The binder, an antibody Fv, covered an acidic surface on a class V aminotransferase from Litoreibacter: a loop bearing two hydrophobic side chains, together with parts of the neighboring helices. All structures and outcomes here reflect a prediction model's view of the interface, and none was measured in a lab.

Target sequence: MITPTKMTADISICAQPSARDVGLIHTLGFKSILCNRPDGEAIDQSLYEEMRQAAAYSGLKAAYLPIGQDGPTEADVEKLAELVRTLPRPILAYCETGDRCERLINAMMASEV

Starting binder: VH: QVQLQESGPGLVKPSETLSLTCTVSGFSVSSTYNHWVRQAPGKGLEWLGVIYGTGNPHYNTPFTSRLTISVDTSKNQFSLKLSSVTAADTAVYYCARERFGSLDHWGQGTLVTVSS VL: EIVLTQSPDFQSVTPKEKVTITCRASQSVDDYLHWYQQKPDQSPKLLIKHATELQSGIPSRFSGSGSGTDFTLTINSLEAEDAATYYCQQTYGKTATFGQGTKLEIK

Structure prediction before any mutation:
């Protein structure tokens, strides 16, 4: 089950989907997925390459910006801003629970003045 | 073609360390979950642990004090060390790749006998 | 630790009969439940992934059902080459476990 939470006009967040969910992500209208979860946190976790392959099959773009438990950093925020400019919109970002994605996006919004 | 092959000594003395290596081809050890599973003679499958790349391994609870799983990415290999072995550790040891949540490719297995 | 209990431990069956093997998890594993076949002196072979998905190359007489805690492997119209030991495995979270196995023999 995918339960996106809208953060901005262009970015929603969710908990980790499986590679099997990417068809539904496409059906929900997203054009890109953004993986904020570092590979290898759990064995039930679809790896980024698995998500990327499923995205390509469904016509979605995928990007990898892993955020560790201690993140986000200023460099992460700068990379997110670049990805938001370049990825097809709307974007679905995910990590384990969505919490790290939320912190990252909030940090980007706070830095836009 | 995806292949995994176990290698290492077939005989280990009690109290010593059992050491095995899995050599993989057709995929990168650094981009998958890499598992060790064993099977004592006449018994069922027992999951030992897993590692992703060189990251944090996860071990089956009874083995957390004796088991180390590691990766050598330059050789496309991952390894198992099991310390302080006894006769109860005699088993066929398998390495296996996890893709999309299941163990889709297995090595042929190697028998390790723990005996004086 | 998530414990998987298979039933039955052993079953002797006649060719062409329908065989049902169950796997019960001590807590929910969602659909992270997989089935393997192991013939004597061979490595395990993946049959069913994610409770219901037939692995490529596996005959359609094999099927899986269930979610959460109760799972079933079914062999419709058993063939002689299906004599083997069958294992369920969960991969929910950070660790995995196998069921104790179900041995099928041909009468």
């Amino acid at each position: 089950m995918i339960t996106p939470t809208k953060m901005t006009a262009d970015i929603s967040i969710c908990a980790q989907p499986s590679a099997r969910d990417v068809g539904l992500i496409h059906t929900l209208g997203f054009k890109s997925i953004l993986c904020n979860r570092p590979d290898g946190e759990a064995i039930d976790q679809s790896l980024y390459e698995e998500m990327r392959q499923a995205a390509a099959y469904s016509g979605l773009k995928a990007a990898y910006l892993p955020i560790g438990q201690d993140g986000p950093t200023e460099a992460d925020v700068e990379k997110l801003a670049e990805l938001v400019r370049t990825l097809p919109r709307p974007i679905l970002a995910y990590c384990e629970t969505g919490d790290r994605c939320e912190r990252l996006i909030n940090a980007m919004m706070a830095s836009e003045v | 073609q995806v292949q995994l092959q176990e290698s290492g000594p077939g005989l280990v003395k009690p109290s010593e360390t059992l050491s095995l290596t899995c050599t993989v081809s057709g995929f990168s050890v650094s981009s998958t979950y890499n598992h060790w599973v064993r099977q004592a003679p006449g018994k069922g499958l027992e999951w030992l642990g897993v590692i992703y790349g060189t990251g944090n391994p996860h071990y089956n609870t009874p083995f957390t004090s004796r088991l180390t799983i590691s990766v050598d990415t330059s050789k496309n290999q991952f390894s198992l060390k099991l310390s302080s072995v006894t006769a109860a550790d005699t088993a066929v040891y398998y390495c296996a790749r996890e893709r999309f949540g299941s163990l889709d490719h297995w090595g042929q297995g190697t028998l390790v006998t723990v005996s004086s | 630790e998530i414990v998987l209990t298979q039933s039955p431990d052993f079953q002797s069956v006649t060719p062409k009969e329908k065989v049902t093997i169950t796997c019960r998890a001590s807590q929910s594993v969602d659909d992270y439940l997989h089935w393997y076949q192991q013939k004597p002196d061979q490595s395990p072979k993946l049959l069913i992934k994610h409770a219901t998905e037939l692995q490529s190359g596996i005959p359609s007489r094999f099927s899986g059902s269930g979610s959460g805690t109760d799972f079933t492997l079914t062999i419709n119209s058993l063939e002689a080459e299906d004599a083997a030991t069958y294992y369920c495995q969960q991969t929910y979270g950070k660790t995995a476990t196998f069921g104790q196995g179900t041995k099928l023999e041909i009468k």

Residues are numbered sequentially along each chain, not by an antibody scheme. Binder residues are marked heavy or light. At the start, heavy Y33, V50 and Y52 and light Y32, T91, G93 and K94 met the target loop between D39 and L47. Heavy F100 lay against target A19 and E50, while light D31 and H50 engaged target R20. Each mutant was compared with the parent sequence, meaning the best design up to that point.

## Mutant 1: heavy 32 and light 91

In this model, T to A at heavy position 32 with T to S at light position 91 appeared to leave the binder far worse at binding the target. Heavy T32 had grazed target L47, and light T91 had rested against target I43. The mutant could not be placed on the target with confidence, so its contacts were unknown. Both mutations trimmed a branched side chain and may have loosened the packing, but neither could be blamed alone. Both were dropped.

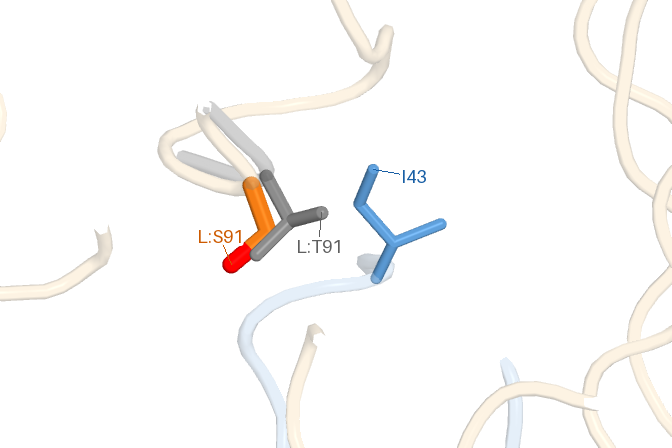
T to S at light position 91 is shown near target I43, with the mutant laid onto the parent's pose (old side chain gray, new one orange, target residues blue). The close-ups each come from a single predicted structure, whose polar contacts are dashed; the text follows the consensus of the predictions, so the two can differ.

## Mutant 2: heavy 98

The change from E to Q at heavy position 98 increased the binder's predicted affinity. The glutamate had hardly reached target I43, whereas the glutamine hydrogen-bonded to its backbone. Glutamine has nearly the same shape but is uncharged and can donate a hydrogen bond, which probably suited this acidic loop. This mutant became the parent sequence.

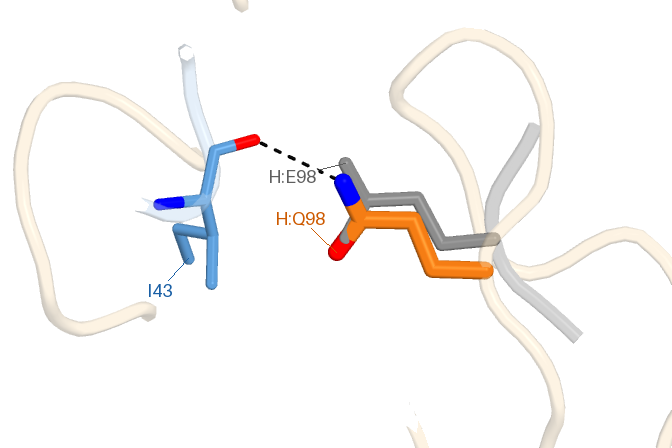
E to Q at heavy position 98 is shown with target I43.

## Mutant 3: heavy 33

With Y to R at heavy position 33, the binder was predicted to be an essentially unchanged partner. The tyrosine had lain across target G40, A42, I43 and L47, hydrogen-bonding to the backbone of G40 and A42. Arginine kept the packing against target I43 and L47 and bonded to the backbone of A42 and Q45. One set of contacts apparently substituted for the other, and the parent sequence stayed.

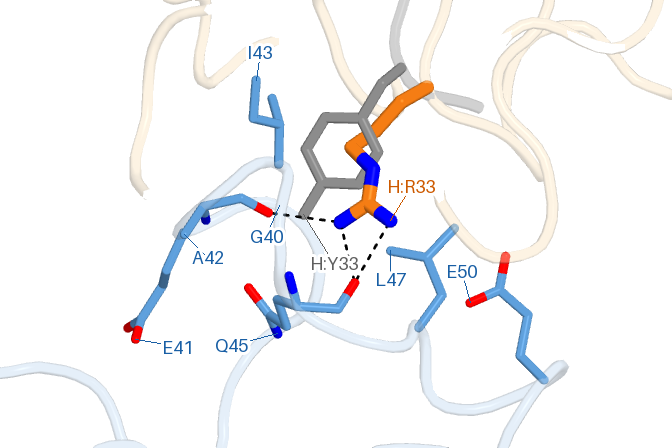
Y to R at heavy position 33 is shown with target residues including G40, A42, I43, Q45 and L47.

## Mutant 4: light 32

The variant with Y to D at light position 32 bound the target about as well in the model. A ring that had leaned on target D44 gave way to a negative charge beside that same acidic residue. Like charges normally repel, so the contacts did not explain the tolerance. The mutation was not kept.

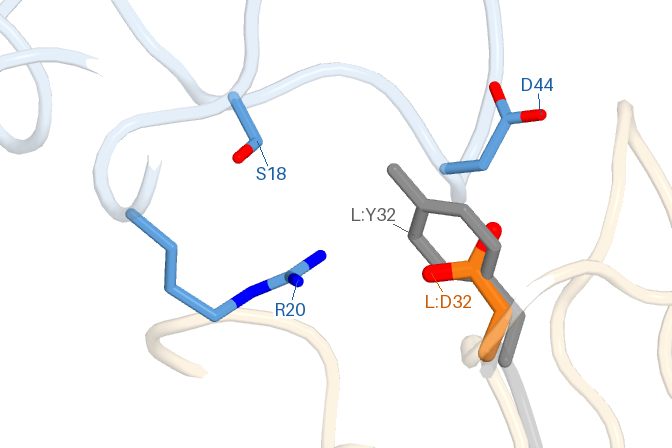
Y to D at light position 32 is shown with target S18, R20 and D44.

## Mutant 5: heavy 33 and light 93

After Y to W at heavy position 33 and G to Q at light position 93, predicted affinity stayed near the parent's. Tryptophan covered the same target residues as tyrosine but lacked its hydrogen bonds. Light Q93 kept the main-chain bond to target I43 and lost the bonding to D44. Elsewhere, heavy H58 settled against target I43, while light H50 lost its bond to target R20 and light K94 left target A42. The contacts did not clearly explain the even result. Neither mutation was carried forward.

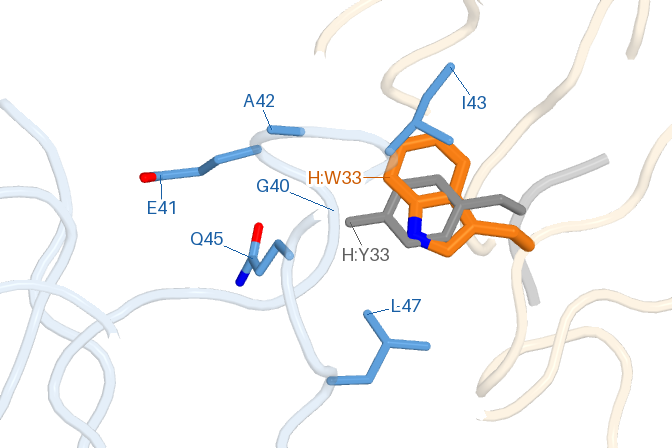
Y to W at heavy position 33 is shown with target G40, E41, A42, I43, Q45 and L47.

## Mutant 6: heavy 33 and light 91

Y to M at heavy position 33 with T to N at light position 91 was predicted to be roughly neutral for binding. Methionine gave up the tyrosine's hydrogen bonds and its contact with target G40 and A42, but still lay against I43 and L47. Light N91 met target I43 as the threonine had. Preserving that packing may have been enough. The parent sequence stood.

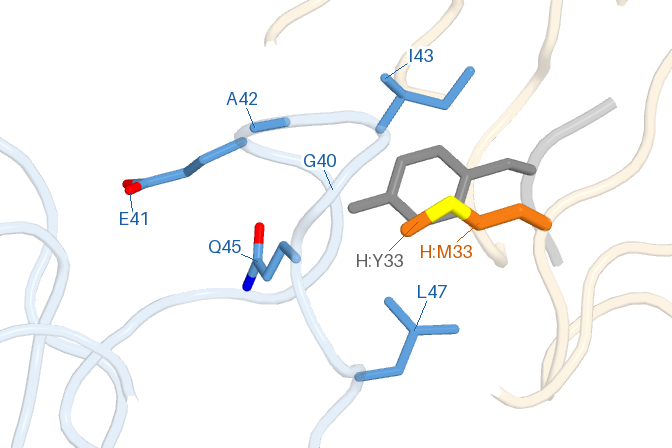
Y to M at heavy position 33 is shown beside the target loop, including G40, A42, I43 and L47.

## Mutant 7: heavy 33

In this model, Y to S at heavy position 33 appeared to leave the binder worse at binding the target. Serine only brushed target L47, and the tyrosine's packing and hydrogen bonds were gone. Heavy W47 gained contact with target I43 and heavy R99 bonded to target Q53, but in this sequence those gains apparently did not cover the loss. The tyrosine stayed.

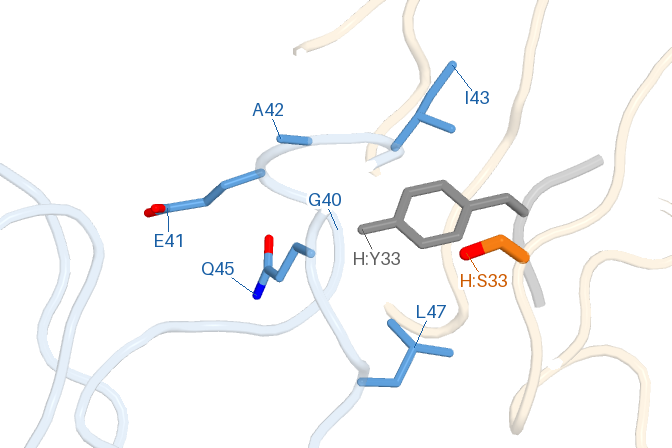
Y to S at heavy position 33 is shown with target residues including G40, A42, I43 and L47.

## Mutant 8: heavy 52

The change from Y to L at heavy position 52 did not appreciably alter computed affinity. Leucine still sat against target D39, G40 and L47, though it could not hydrogen-bond to D39. Heavy H58 gained a bond to the backbone of target G40, and light H50 lost its bond to target R20. The tyrosine hydroxyl therefore seemed dispensable, but the mutation was not adopted.

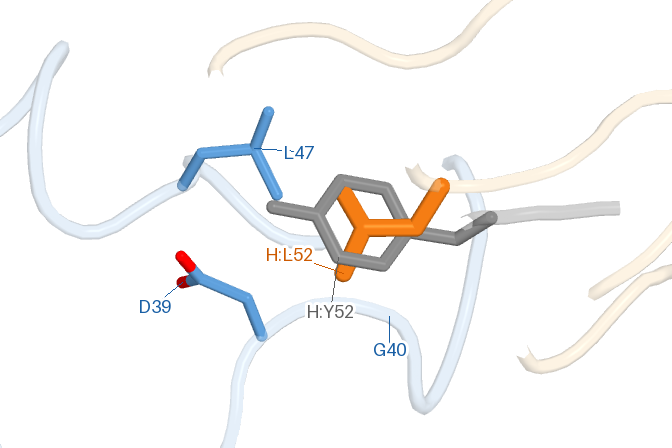
Y to L at heavy position 52 is shown with target D39, G40 and L47.

## Mutant 9: heavy 33

With Y to W at heavy position 33 alone, the binder was predicted to be a looser partner. Tryptophan again covered target G40, A42, I43 and L47 without bonding to the backbone, and this time nothing was gained elsewhere. Extra bulk without those bonds seemed a poor trade. The comparison with mutant 5 suggested that light Q93 had somehow offset the cost there. The parent sequence was kept.

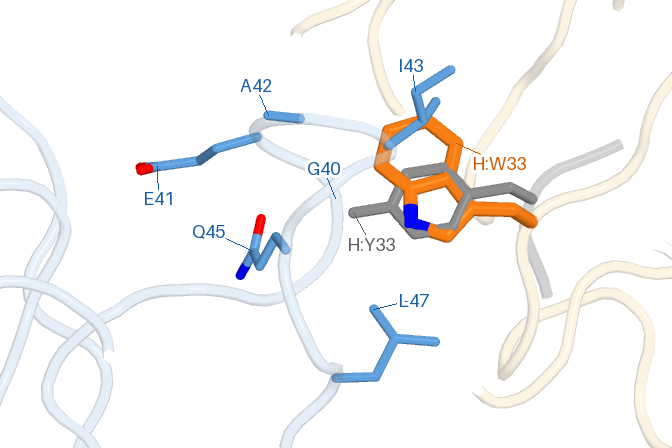
The single mutation Y to W at heavy position 33 is shown with target residues including G40, A42, I43 and L47.

## Mutant 10: heavy 31

The variant with S to D at heavy position 31 was modelled as binding about as well as the parent. Serine and aspartate both merely skimmed target L47, so the added charge probably had little to act on. The mutation was set aside.

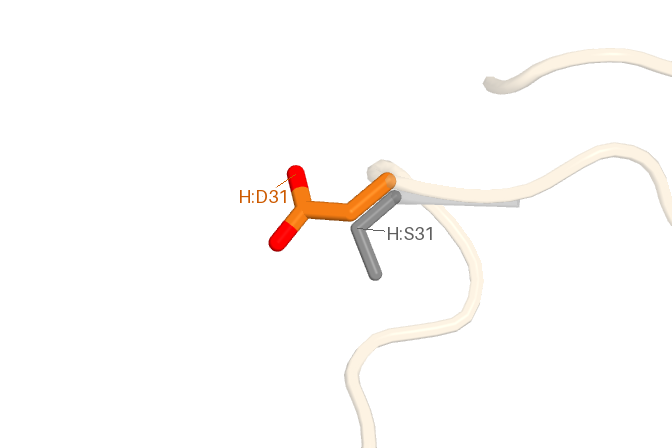
S to D at heavy position 31 is shown, with no target residue near enough to be drawn.

## Mutant 11: light 50 and light 94

After H to W at light position 50 and K to H at light position 94, predicted affinity was retained. Light W50 lay against target R20 without the histidine's hydrogen bond, and light H94 touched target A42 as the lysine had. Simple contact seemed sufficient at this pair of positions. Neither mutation was kept.

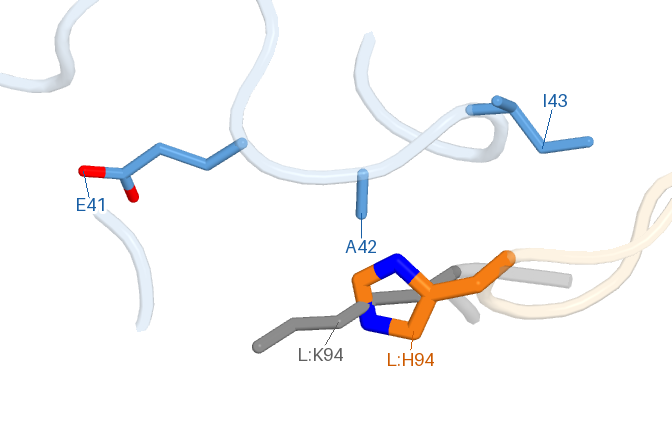
K to H at light position 94 is shown with target E41, A42 and I43.

## Mutant 12: heavy 99

R to F at heavy position 99 was predicted to be beneficial for binding. Despite its complementary charge, the arginine had scarcely touched target E50. Phenylalanine lay along target E49, E50 and Q53. Glutamate and glutamine have nonpolar stems, which probably gave the ring a surface on this helix. Heavy F100 also gained contact with target A19 and Q53, and heavy Y33 bonded to the backbone of target Q45, although light H50 lost its bond to target R20. This mutant, which also carried heavy Q98, became the parent sequence.

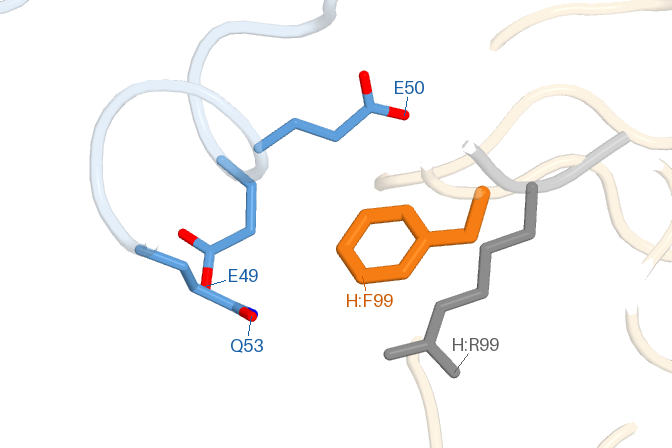
R to F at heavy position 99 is shown with target E49, E50 and Q53.

## Mutant 13: heavy 56

In this model, N to V at heavy position 56 appeared to leave the binder no better or worse at binding. Neither side chain held a lasting contact with the target in this comparison, which likely explained the indifference. The asparagine stayed.

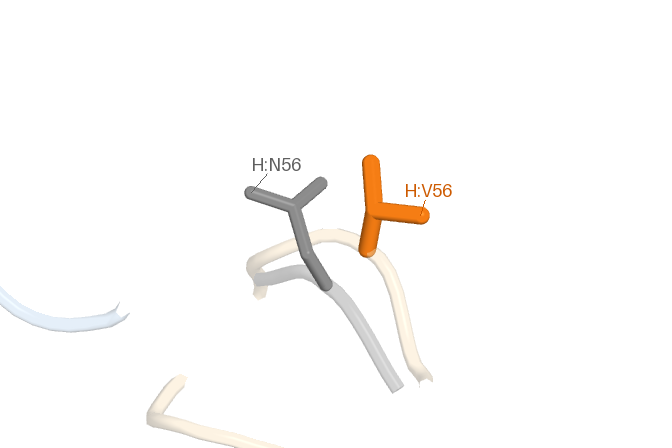
N to V at heavy position 56 is shown, with no target residue within drawing range.

## Mutant 14: heavy 31 and heavy 33

Together, S to N at heavy position 31 and Y to G at heavy position 33 greatly increased predicted affinity. Heavy N31 rested against target E49, whereas the serine had only grazed target L47. Glycine surrendered the tyrosine's packing and hydrogen bonds, keeping just a faint touch on target L47. Meanwhile, heavy W47 met target I43, and heavy T54 replaced heavy Y52 against target D39, bonding to its backbone. Heavy F100 lost contact with target Q53.

Removing the ring may have let the target loop settle differently against the heavy chain. Small size alone was not an explanation, since serine at heavy position 33 had hurt an earlier parent, and neither mutation was tested separately. Both entered the parent sequence.

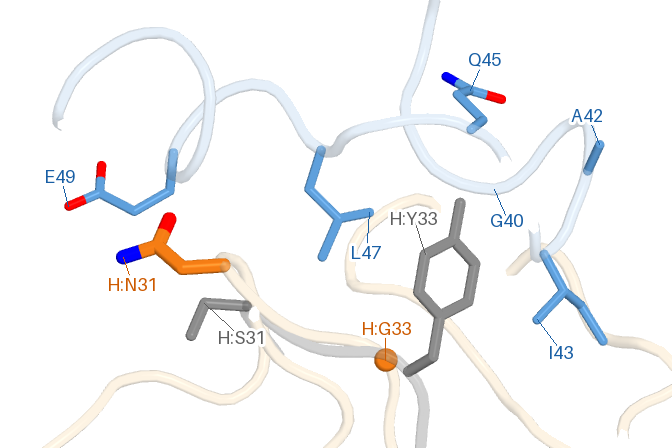
Y to G at heavy position 33 and S to N at heavy position 31 are shown with target G40, A42, I43, Q45, L47 and E49.

## Mutant 15: light 96

With A to W at light position 96, the binder was expected to be a looser partner. Tryptophan pressed against target I43, which alanine had hardly reached. However, heavy Q98 lost its bond to the backbone of target I43, and light Y32 came off target D44. Heavy N56 shifted its backbone bond from target G40 to D39 while packing against G40, and heavy H58 met target A42. The large ring probably displaced better interactions than it supplied, and it was not kept.

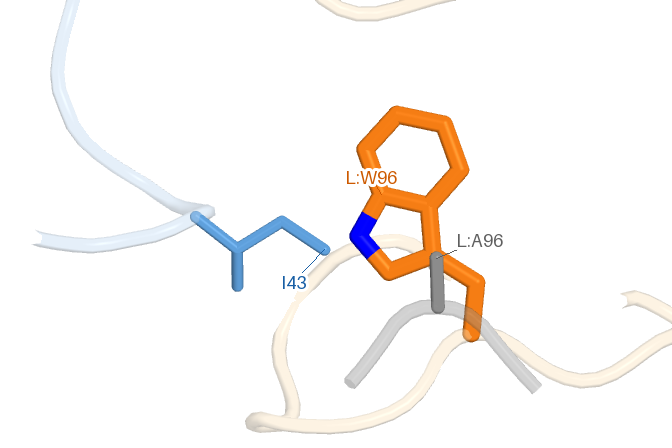
A to W at light position 96 is shown with target I43.

## The resulting design

Mutant 14 was the best overall, with a confidently modelled interface and far better predicted binding than the start. Its mutations were all in the heavy chain: S to N at position 31, Y to G at position 33, E to Q at position 98 and R to F at position 99.

Final binder: VH: QVQLQESGPGLVKPSETLSLTCTVSGFSVSNTGNHWVRQAPGKGLEWLGVIYGTGNPHYNTPFTSRLTISVDTSKNQFSLKLSSVTAADTAVYYCARQFFGSLDHWGQGTLVTVSS VL: EIVLTQSPDFQSVTPKEKVTITCRASQSVDDYLHWYQQKPDQSPKLLIKHATELQSGIPSRFSGSGSGTDFTLTINSLEAEDAATYYCQQTYGKTATFGQGTKLEIK

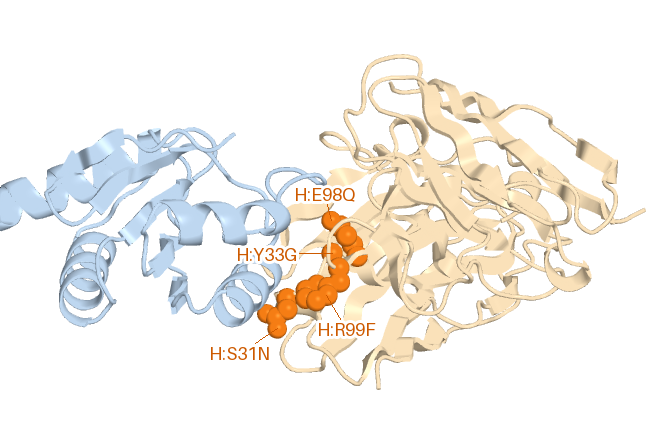
The whole final complex is shown with the target pale blue, the binder pale orange and the side chains that differ from the start as orange spheres.

The predictions favored a binder that surrounded target I43, using heavy W47, V50 and H58 and light T91, and that hydrogen-bonded to the loop's backbone. A neutral amide at heavy position 98 suited that role, alongside polar heavy T54, N56 and H58 and the main chain of light T91 and G93. On the helices, the favored design laid aromatic rings at heavy positions 99 and 100 across target A19, E49, E50 and Q53, while acidic light D31 and E53 paired with target R20. Heavy position 52 accepted tyrosine or leucine, and glycine at heavy position 33 was favored in company with heavy N31.

The predictions argued against glutamate at heavy position 98, a bulky ring at light position 96, serine or tryptophan as a lone change at heavy position 33, and trimming heavy T32 and light T91 together.